# Designing an antibody Fv against a PTS EIIB type-3 domain

A glutamate near the C-terminus, at the end of a helix, is the centrepiece of this site on a PTS EIIB type-3 domain-containing protein from the Terrabacteria group. All structures and binding outcomes here come from computation, not experiment.

Target sequence, possibly one domain of the protein: MNILLVCAAGLSTSLLVNKMKASLTEEQKGWRIEAHPIAETADFINDFDVILLGPQVGHKLNAVKKDFESYNKPIAVINPVDYGMGRGKEVVEFAAKLYREQ

Starting Fv: VH: EVQLLESGPELVRLGASVKVSCKASGYNFTDHAIYWVKQSHGKSLEWIGYILAVQNYTSYNQKFKGKATLTVDKSSSTAFMHLNSLTSEDSAVYYCARKGAGLNGEKIEAYWGQGTSVTVSS VL: DIVMTQAAPSVPVTPGESVSISCRSSKSLLNNKGNTKLYWFLQRPGQSPQLLIYRASNRESGVPDRFSGSGSGTAFTLRISKVEAEDVGVYYCMQSVMIPKTFGGGTKLDVK

Backbone model:
Amino acid sequence: MNILLVCAAGLSTSLLVNKMKASLTEEQKGWRIEAHPIAETADFINDFDVILLGPQVGHKLNAVKKDFESYNKPIAVINPVDYGMGRGKEVVEFAAKLYREQ
Amino acid sequence: EVQLLESGPELVRLGASVKVSCKASGYNFTDHAIYWVKQSHGKSLEWIGYILAVQNYTSYNQKFKGKATLTVDKSSSTAFMHLNSLTSEDSAVYYCARKGAGLNGEKIEAYWGQGTSVTVSS
Amino acid sequence: DIVMTQAAPSVPVTPGESVSISCRSSKSLLNNKGNTKLYWFLQRPGQSPQLLIYRASNRESGVPDRFSGSGSGTAFTLRISKVEAEDVGVYYCMQSVMIPKTFGGGTKLDVK
């Protein structure tokens, strides 16, 4: 399973991505986790299974869902507390739940 | 043992609203989505949507946007489906469902509530 | 939406005989991970649906081996060998490759 994080600025999510990668279990080995600017979502979405918006762009959730609904992939906003505290495990678990439960 | 217990039958008037409940037990409520399914008399099953209690994530069949609203109460492990502006077309049995774990790591709807009959009368 | 078609609304059968139930989809049910997202449910009279077959050919736990699923792409079959009286009900195919998930119209197994 591959997780795409989209954000307003290219640097703002690297710590969270690193914490997410560090939290991966043996069964999750090989999962890709990448962060890219929200404007580049169309360039990456085909390679990813779950799309997570950083809280800074959370107000764009409905627009992103409308633009990419034909891809049939979960699109959600990261919990601001989990984002701010760098709770990589919790964010990975959230993405995994979205993917499994679709 | 996973169980989904739905609320009892509802007889409601045209134009009114109804709220169907689905109480979950036997698992951690925030780990799995609750799906809602409509079955009109003599017709097949239609997916309405689902809600995942973590962050109240919802996804709806476009056909039911504006008709159905899905919510949860985490403290009681209960999911709700609210139907507004009822017409005779809304008369149906409504099921809640949850995916099973599967032997091969598969997730599919293997746990179903008993169904809630909603009858809309004029 | 993907249209799921079960051409036979009813199939008569005598206990002990074998029967096949067909299902077709308007699009391929093969996802980008190589999995065929086709499922079979049984709804017995007055009961909730029960999962029988997942991913076209795999029996759910507790389902007797007289039930088997086959097919790929857009054409699928549920086979019931040596039908028993308890097999009465309506059989639905369902796809989960695209949202919304969609069901076939159902095939009633009419056991004499």

HC and LC mark the binder's heavy and light chains, each numbered sequentially. Residues without either prefix belong to the target. Initially, HC His32, HC Ala33 and HC Tyr35 hydrogen-bond to that glutamate, Glu101, while CDR-H2 covers Phe94, Lys97 and Leu98. Each trial edits the parent, meaning the best design so far.

## 1. CDR-H1 and CDR-H2

With HC Ala33 to Asp and HC Gln55 to Met, predicted affinity is far lower than the parent's. The parent's alanine nestles against Glu101 and its glutamine against Phe94, but the variant has no reliable pose. Aspartate could repel Glu101, although the methionine may also contribute.

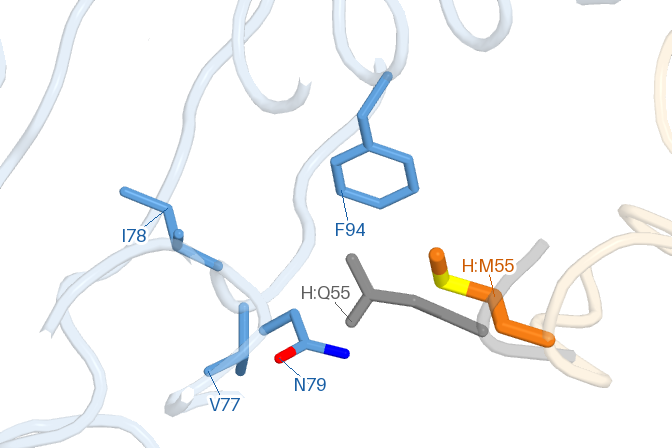
HC Gln55 to Met, laid onto the parent's pose near Asn79 and Phe94, with the old side chain gray, the new one orange and target residues blue. Each close-up shows one of several predicted models, with close polar atoms joined by dashes; only those that persist from model to model count as bonds in the text.

## 2. CDR-L3

LC Ile99 to Arg makes for a much worse predicted binder. Isoleucine rests against Gln102, and with arginine the complex no longer models convincingly. A long, charged side chain probably fits this spot poorly.

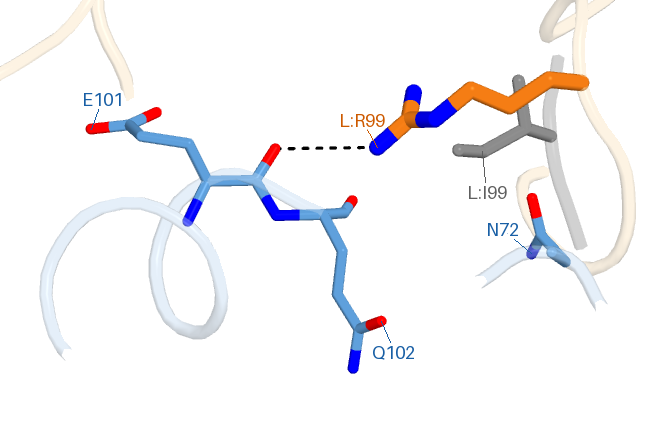
LC Ile99 to Arg beside Asn72, Glu101 and Gln102.

## 3. CDR-L1

LC Asn32 to Lys with LC Lys33 to Glu is predicted to help binding. The salt bridge to Asp49 passes from LC position 33 to position 32, which previously had no stable contact. The new glutamate lies against Tyr99 and hydrogen-bonds to it. The pair thus engages an extra target residue, a plausible source of the gain, and both edits enter the parent.

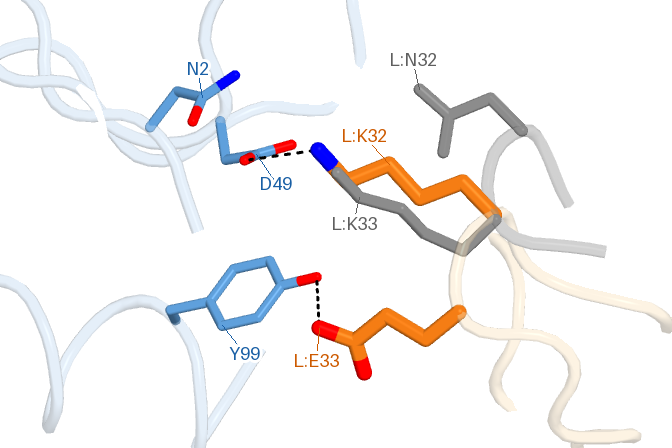
LC Asn32 to Lys and LC Lys33 to Glu near Asp49 and Tyr99.

## 4. CDR-H2 and CDR-H3

With HC Tyr50 to Asp, HC Val54 to Ile, HC Gln55 to Asn and HC Lys99 to Asn, predicted binding weakens sharply. In the parent, the tyrosine touches Gln102, the valine and glutamine cover Phe94, and the lysine hydrogen-bonds to the backbone of Arg100 and Gln102. No dependable pose remains. Adding an acid and removing a base near Glu101 may be unfavorable, but no edit is isolated.

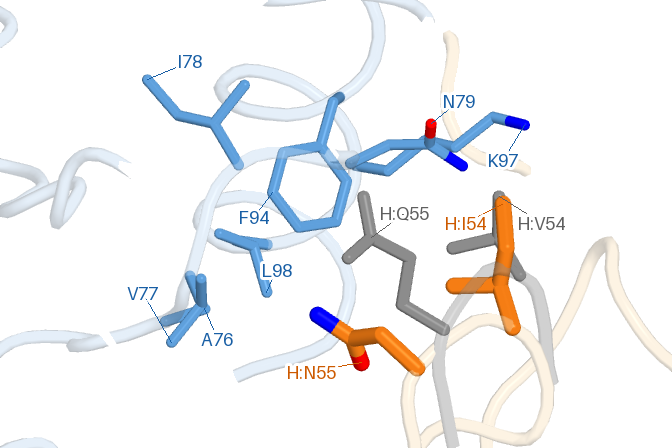
HC Val54 to Ile and HC Gln55 to Asn near Asn79, Phe94 and Leu98.

## 5. CDR-H1 and CDR-L1

The variant with HC Ala33 to Val and LC Glu33 to His is a far weaker predicted binder than the parent. Its placement is uncertain. Branched valine could crowd Glu101 where alanine fits, or histidine could fail to reproduce glutamate's hydrogen bond to Tyr99.

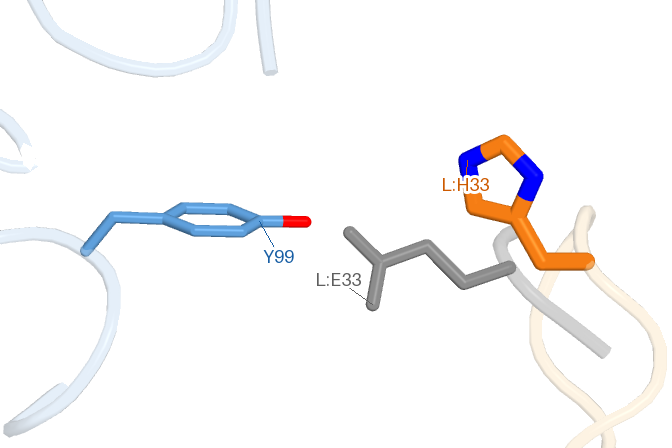
LC Glu33 to His, laid onto the parent's pose beside Tyr99.

## 6. CDR-H2

For HC Tyr57 to Ala, the predicted verdict is much worse. Tyrosine lies across Pro74, Ala76 and Leu98 and hydrogen-bonds to the Ile75 backbone. Alanine leaves no credible pose, suggesting that a methyl group cannot cover this nonpolar patch.

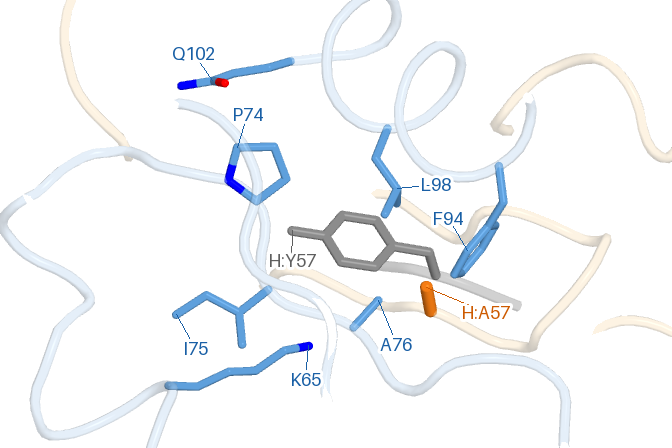
HC Tyr57 to Ala near Pro74, Ile75, Ala76 and Leu98.

## 7. CDR-H2 and CDR-L1

HC Tyr57 to Phe with LC Glu33 to Leu gives far lower computed affinity than the parent. The edits remove the polar groups that bond to Ile75 and Tyr99, respectively, and the pose becomes unreliable. Either loss could matter.

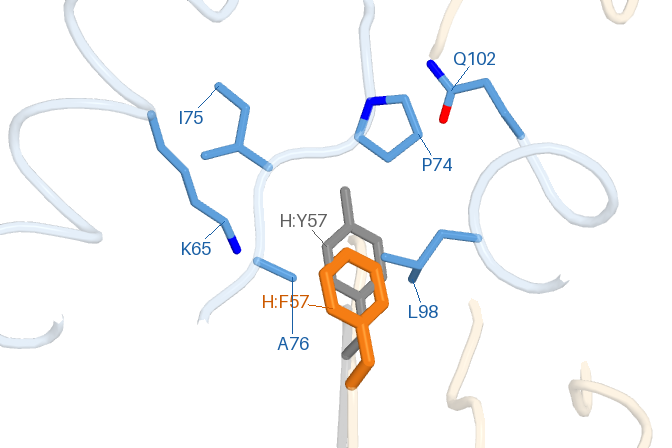
HC Tyr57 to Phe near Pro74, Ile75, Ala76 and Leu98.

## 8. CDR-H2 and CDR-L3

HC Tyr50 to Ser, HC Tyr57 to Phe, HC Thr58 to Ser and LC Val97 to Ile make for a worse predicted binder. HC Ser50 merely grazes Glu101, where tyrosine leaned on Gln102. HC Phe57 keeps Pro74 and Leu98 but loses Ala76 and the Ile75 bond. HC position 58 loses its backbone bond to Lys65, and LC position 97 still has no stable contact. HC Tyr35 picks up Gln102, apparently too little to offset these losses.

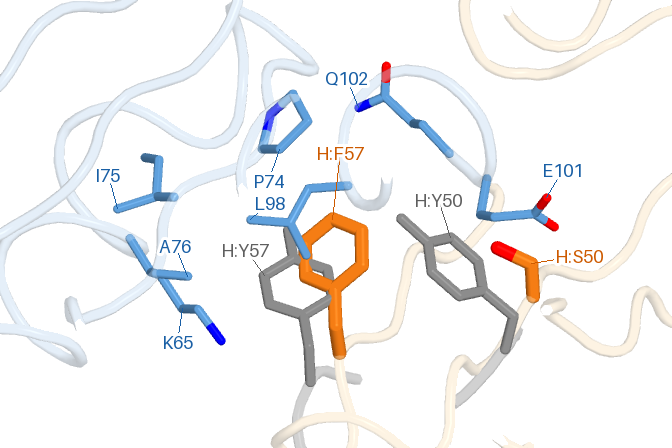
HC Tyr57 to Phe and HC Tyr50 to Ser near Pro74, Leu98, Glu101 and Gln102.

## 9. CDR-L3

LC Met98 to Leu with LC Ile99 to Phe is predicted to hurt binding badly. Leucine meets Asn72 more fully than methionine does, but phenylalanine gives up isoleucine's backbone bond to Asn72 and its contact with Gln102. HC His32 also loses its bond to Glu101. Together with the arginine result, this hints that LC position 99 has little room for bulk.

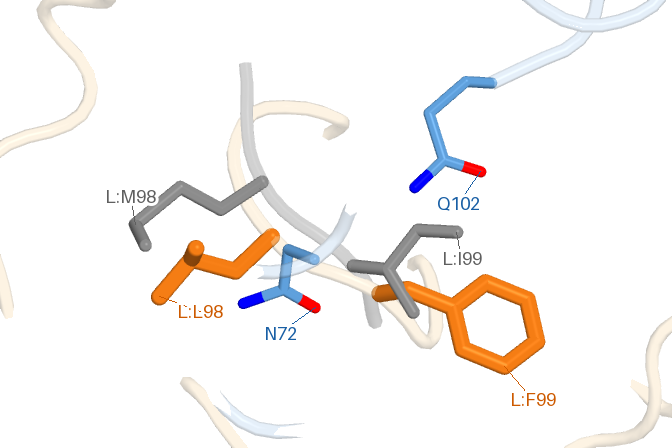
LC Met98 to Leu and LC Ile99 to Phe beside Asn72 and Gln102.

## 10. CDR-H2 and CDR-L3

With HC Leu52 to Tyr and LC Val97 to Tyr, modelled binding weakens greatly. The parent's leucine sits against Lys97, while its valine has no lasting contact. The variant finds no convincing pose, perhaps because one or both rings are too large.

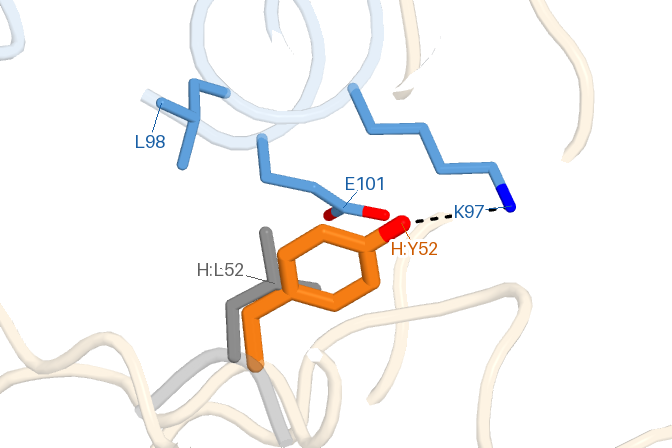
HC Leu52 to Tyr near Lys97, Leu98 and Glu101.

## 11. CDR-H2

The HC Tyr57 to His variant is a stronger predicted binder than the parent. Histidine keeps Ala76 and Leu98 but gives up Pro74 and the Ile75 bond, so that bond is dispensable. New hydrogen bonds join HC Gln55 to Asn79 and the LC Val97 backbone to Asn72. The smaller ring may let neighboring loops settle closer while still covering the patch that alanine cannot. Histidine is carried forward.

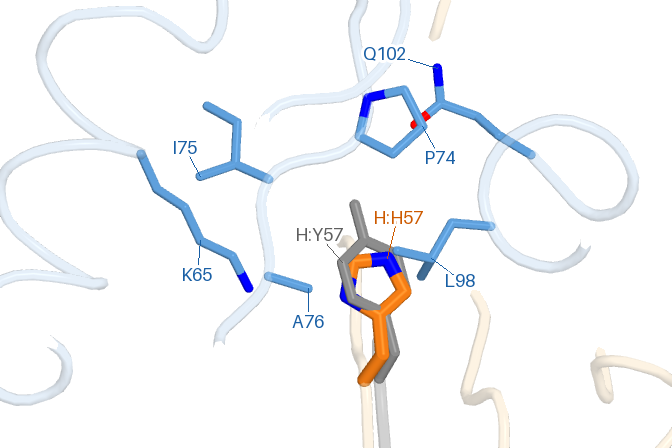
HC Tyr57 to His near Pro74, Ile75, Ala76 and Leu98.

## 12. CDR-H2 and CDR-H3

For HC Leu52 to Ile with HC Gly105 to Asp, the computed result is much worse. Leucine contacts Lys97 and Leu98, glycine brushes Arg100, and the variant cannot be placed reliably. Isoleucine's earlier branch may spoil the fit, or replacing glycine may strain CDR-H3.

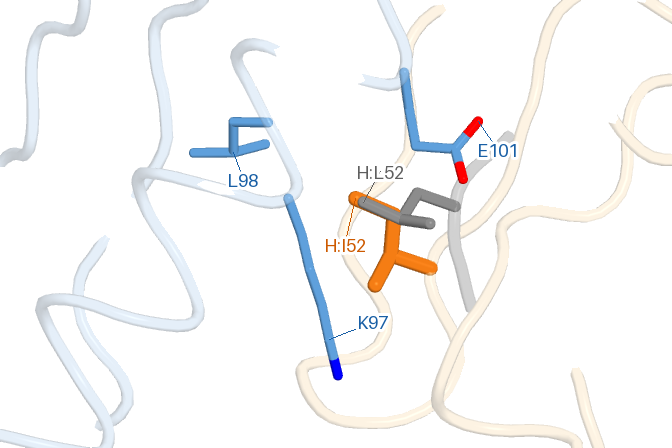
HC Leu52 to Ile near Lys97, Leu98 and Glu101.

## 13. CDR-H3

HC Gly100 to Ile lowers predicted affinity relative to the parent. Neither residue steadily touches the target, so the effect is probably indirect, through loop shape. HC Ala33 and HC Tyr35 gain contacts with Glu101, but HC His32 packs less against it, and the bonds from HC Gln55 to Asn79 and HC Lys99 to Gln102 disappear.

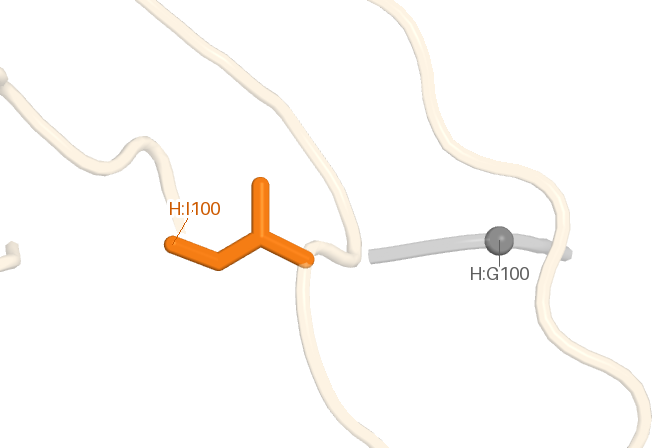
HC Gly100 to Ile, with the parent laid onto the new pose and no target residue close enough to draw.

## 14. CDR-H2 and CDR-L1

HC Tyr50 to Phe, HC Leu52 to Ile, HC His57 to Phe and LC Glu33 to Ala make for a far worse predicted binder. The original residues contact Gln102, Lys97, Leu98, Ala76 and Tyr99, and no trustworthy pose survives their replacement. Stripping polar groups or reshaping the leucine could be responsible.

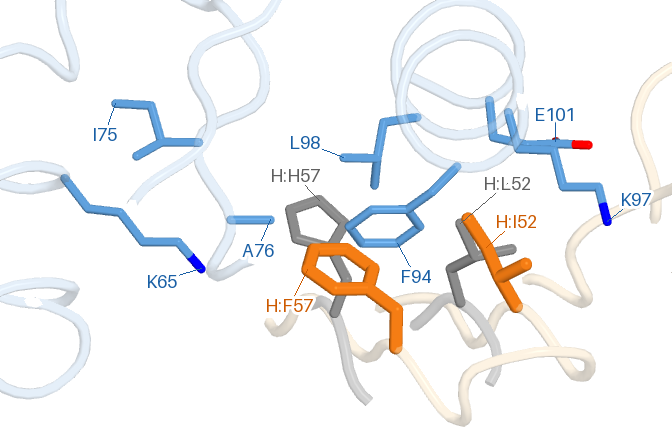
HC His57 to Phe and HC Leu52 to Ile near Ala76, Lys97 and Leu98.

## 15. CDR-H3 and CDR-L2

HC Gly100 to Ile, HC Ala101 to Ser, HC Ala110 to Met and LC Glu60 to Tyr together are predicted to help binding. None of these positions has a stable contact in the parent, and afterwards only the serine grazes Arg100. However, HC Leu103 now reaches Trp31, and HC Ala33 and HC Tyr35 engage Glu101 further. Hydrogen bonds to Lys97, Tyr99 and Gln102 are lost.

A repositioned CDR-H3 may explain the gain. Since the isoleucine alone is unfavorable, its companions evidently matter, though which one is unknown. All four enter the parent.

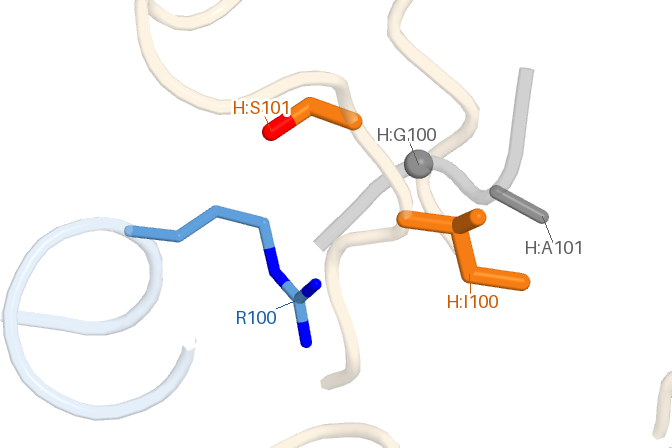
HC Gly100 to Ile and HC Ala101 to Ser near Arg100, with the parent laid onto the new pose.

## 16. CDR-H1 and CDR-H3

With HC Ala33 to Val and HC Asn104 to His, predicted binding drops steeply and the pose is indeterminate. The parent's alanine fits against Glu101 and bonds to it through the backbone, while the asparagine only skims Tyr99. Crowding at HC position 33 would fit all three variants there, although each includes another edit.

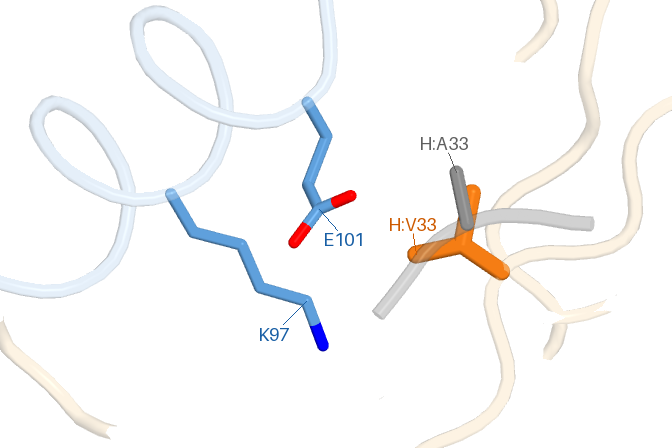
HC Ala33 to Val beside Lys97 and Glu101.

## 17. CDR-H3 and CDR-L1

The variant with HC Ser101 to Ile and LC Lys32 to Arg is a much weaker predicted binder than the parent. Isoleucine presses on Arg100, which serine only grazes. Arginine keeps the Asp49 salt bridge but approaches the positive Lys73. Hydrogen bonds from HC Asp31 and HC Lys99 to Arg100 vanish, as does the contact of HC Leu103 with Trp31. Loop displacement and charge repulsion are both plausible.

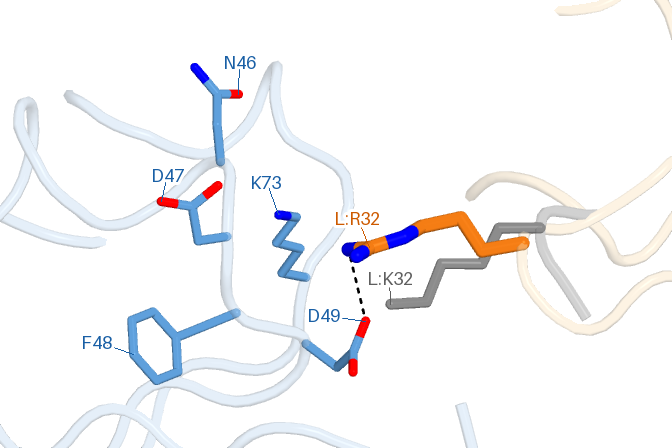
LC Lys32 to Arg near Asp47, Asp49 and Lys73.

## The resulting design

The best design comes from trial 15, with a confidently modelled interface and far better predicted binding than the start. It combines the edits from trials 3, 11 and 15.

Final Fv: VH: EVQLLESGPELVRLGASVKVSCKASGYNFTDHAIYWVKQSHGKSLEWIGYILAVQNHTSYNQKFKGKATLTVDKSSSTAFMHLNSLTSEDSAVYYCARKISGLNGEKIEMYWGQGTSVTVSS VL: DIVMTQAAPSVPVTPGESVSISCRSSKSLLNKEGNTKLYWFLQRPGQSPQLLIYRASNRYSGVPDRFSGSGSGTAFTLRISKVEAEDVGVYYCMQSVMIPKTFGGGTKLDVK

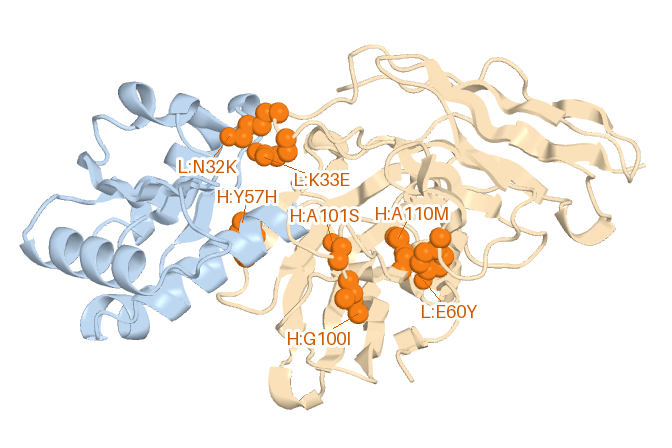
The final complex, with the target pale blue, the binder pale orange and side chains that differ from the start as orange spheres.

## What this target wants

The predictions favor a close grip on the target's C-terminal end. HC His32 and HC Tyr35 supply hydrogen bonds to Glu101 around a small HC Ala33. HC Tyr50 and LC Ile99 flank Gln102, and HC Lys99 bonds to the Arg100 backbone. Complementary charges pair HC Asp31 with Lys97, LC Lys32 with Asp49, and framework HC Lys65 with Glu69.

On the nonpolar surfaces, they favor moderately sized side chains: HC Leu52 against Lys97, HC Val54 on Phe94, and HC Leu103 across Trp31, Ala96 and Tyr99. HC position 57 does best with histidine's compact polar ring over Ala76 and Leu98, with HC Gln55 nearby bonding to Asn79.

The clearest things to avoid are alanine at HC position 57, arginine at LC position 99, and isoleucine at HC position 100 without supporting edits. Combined edits also caution against enlarging HC Ala33 or LC Ile99, replacing HC Tyr50, HC Leu52 or LC Glu33, and bringing positive charge close to Lys73.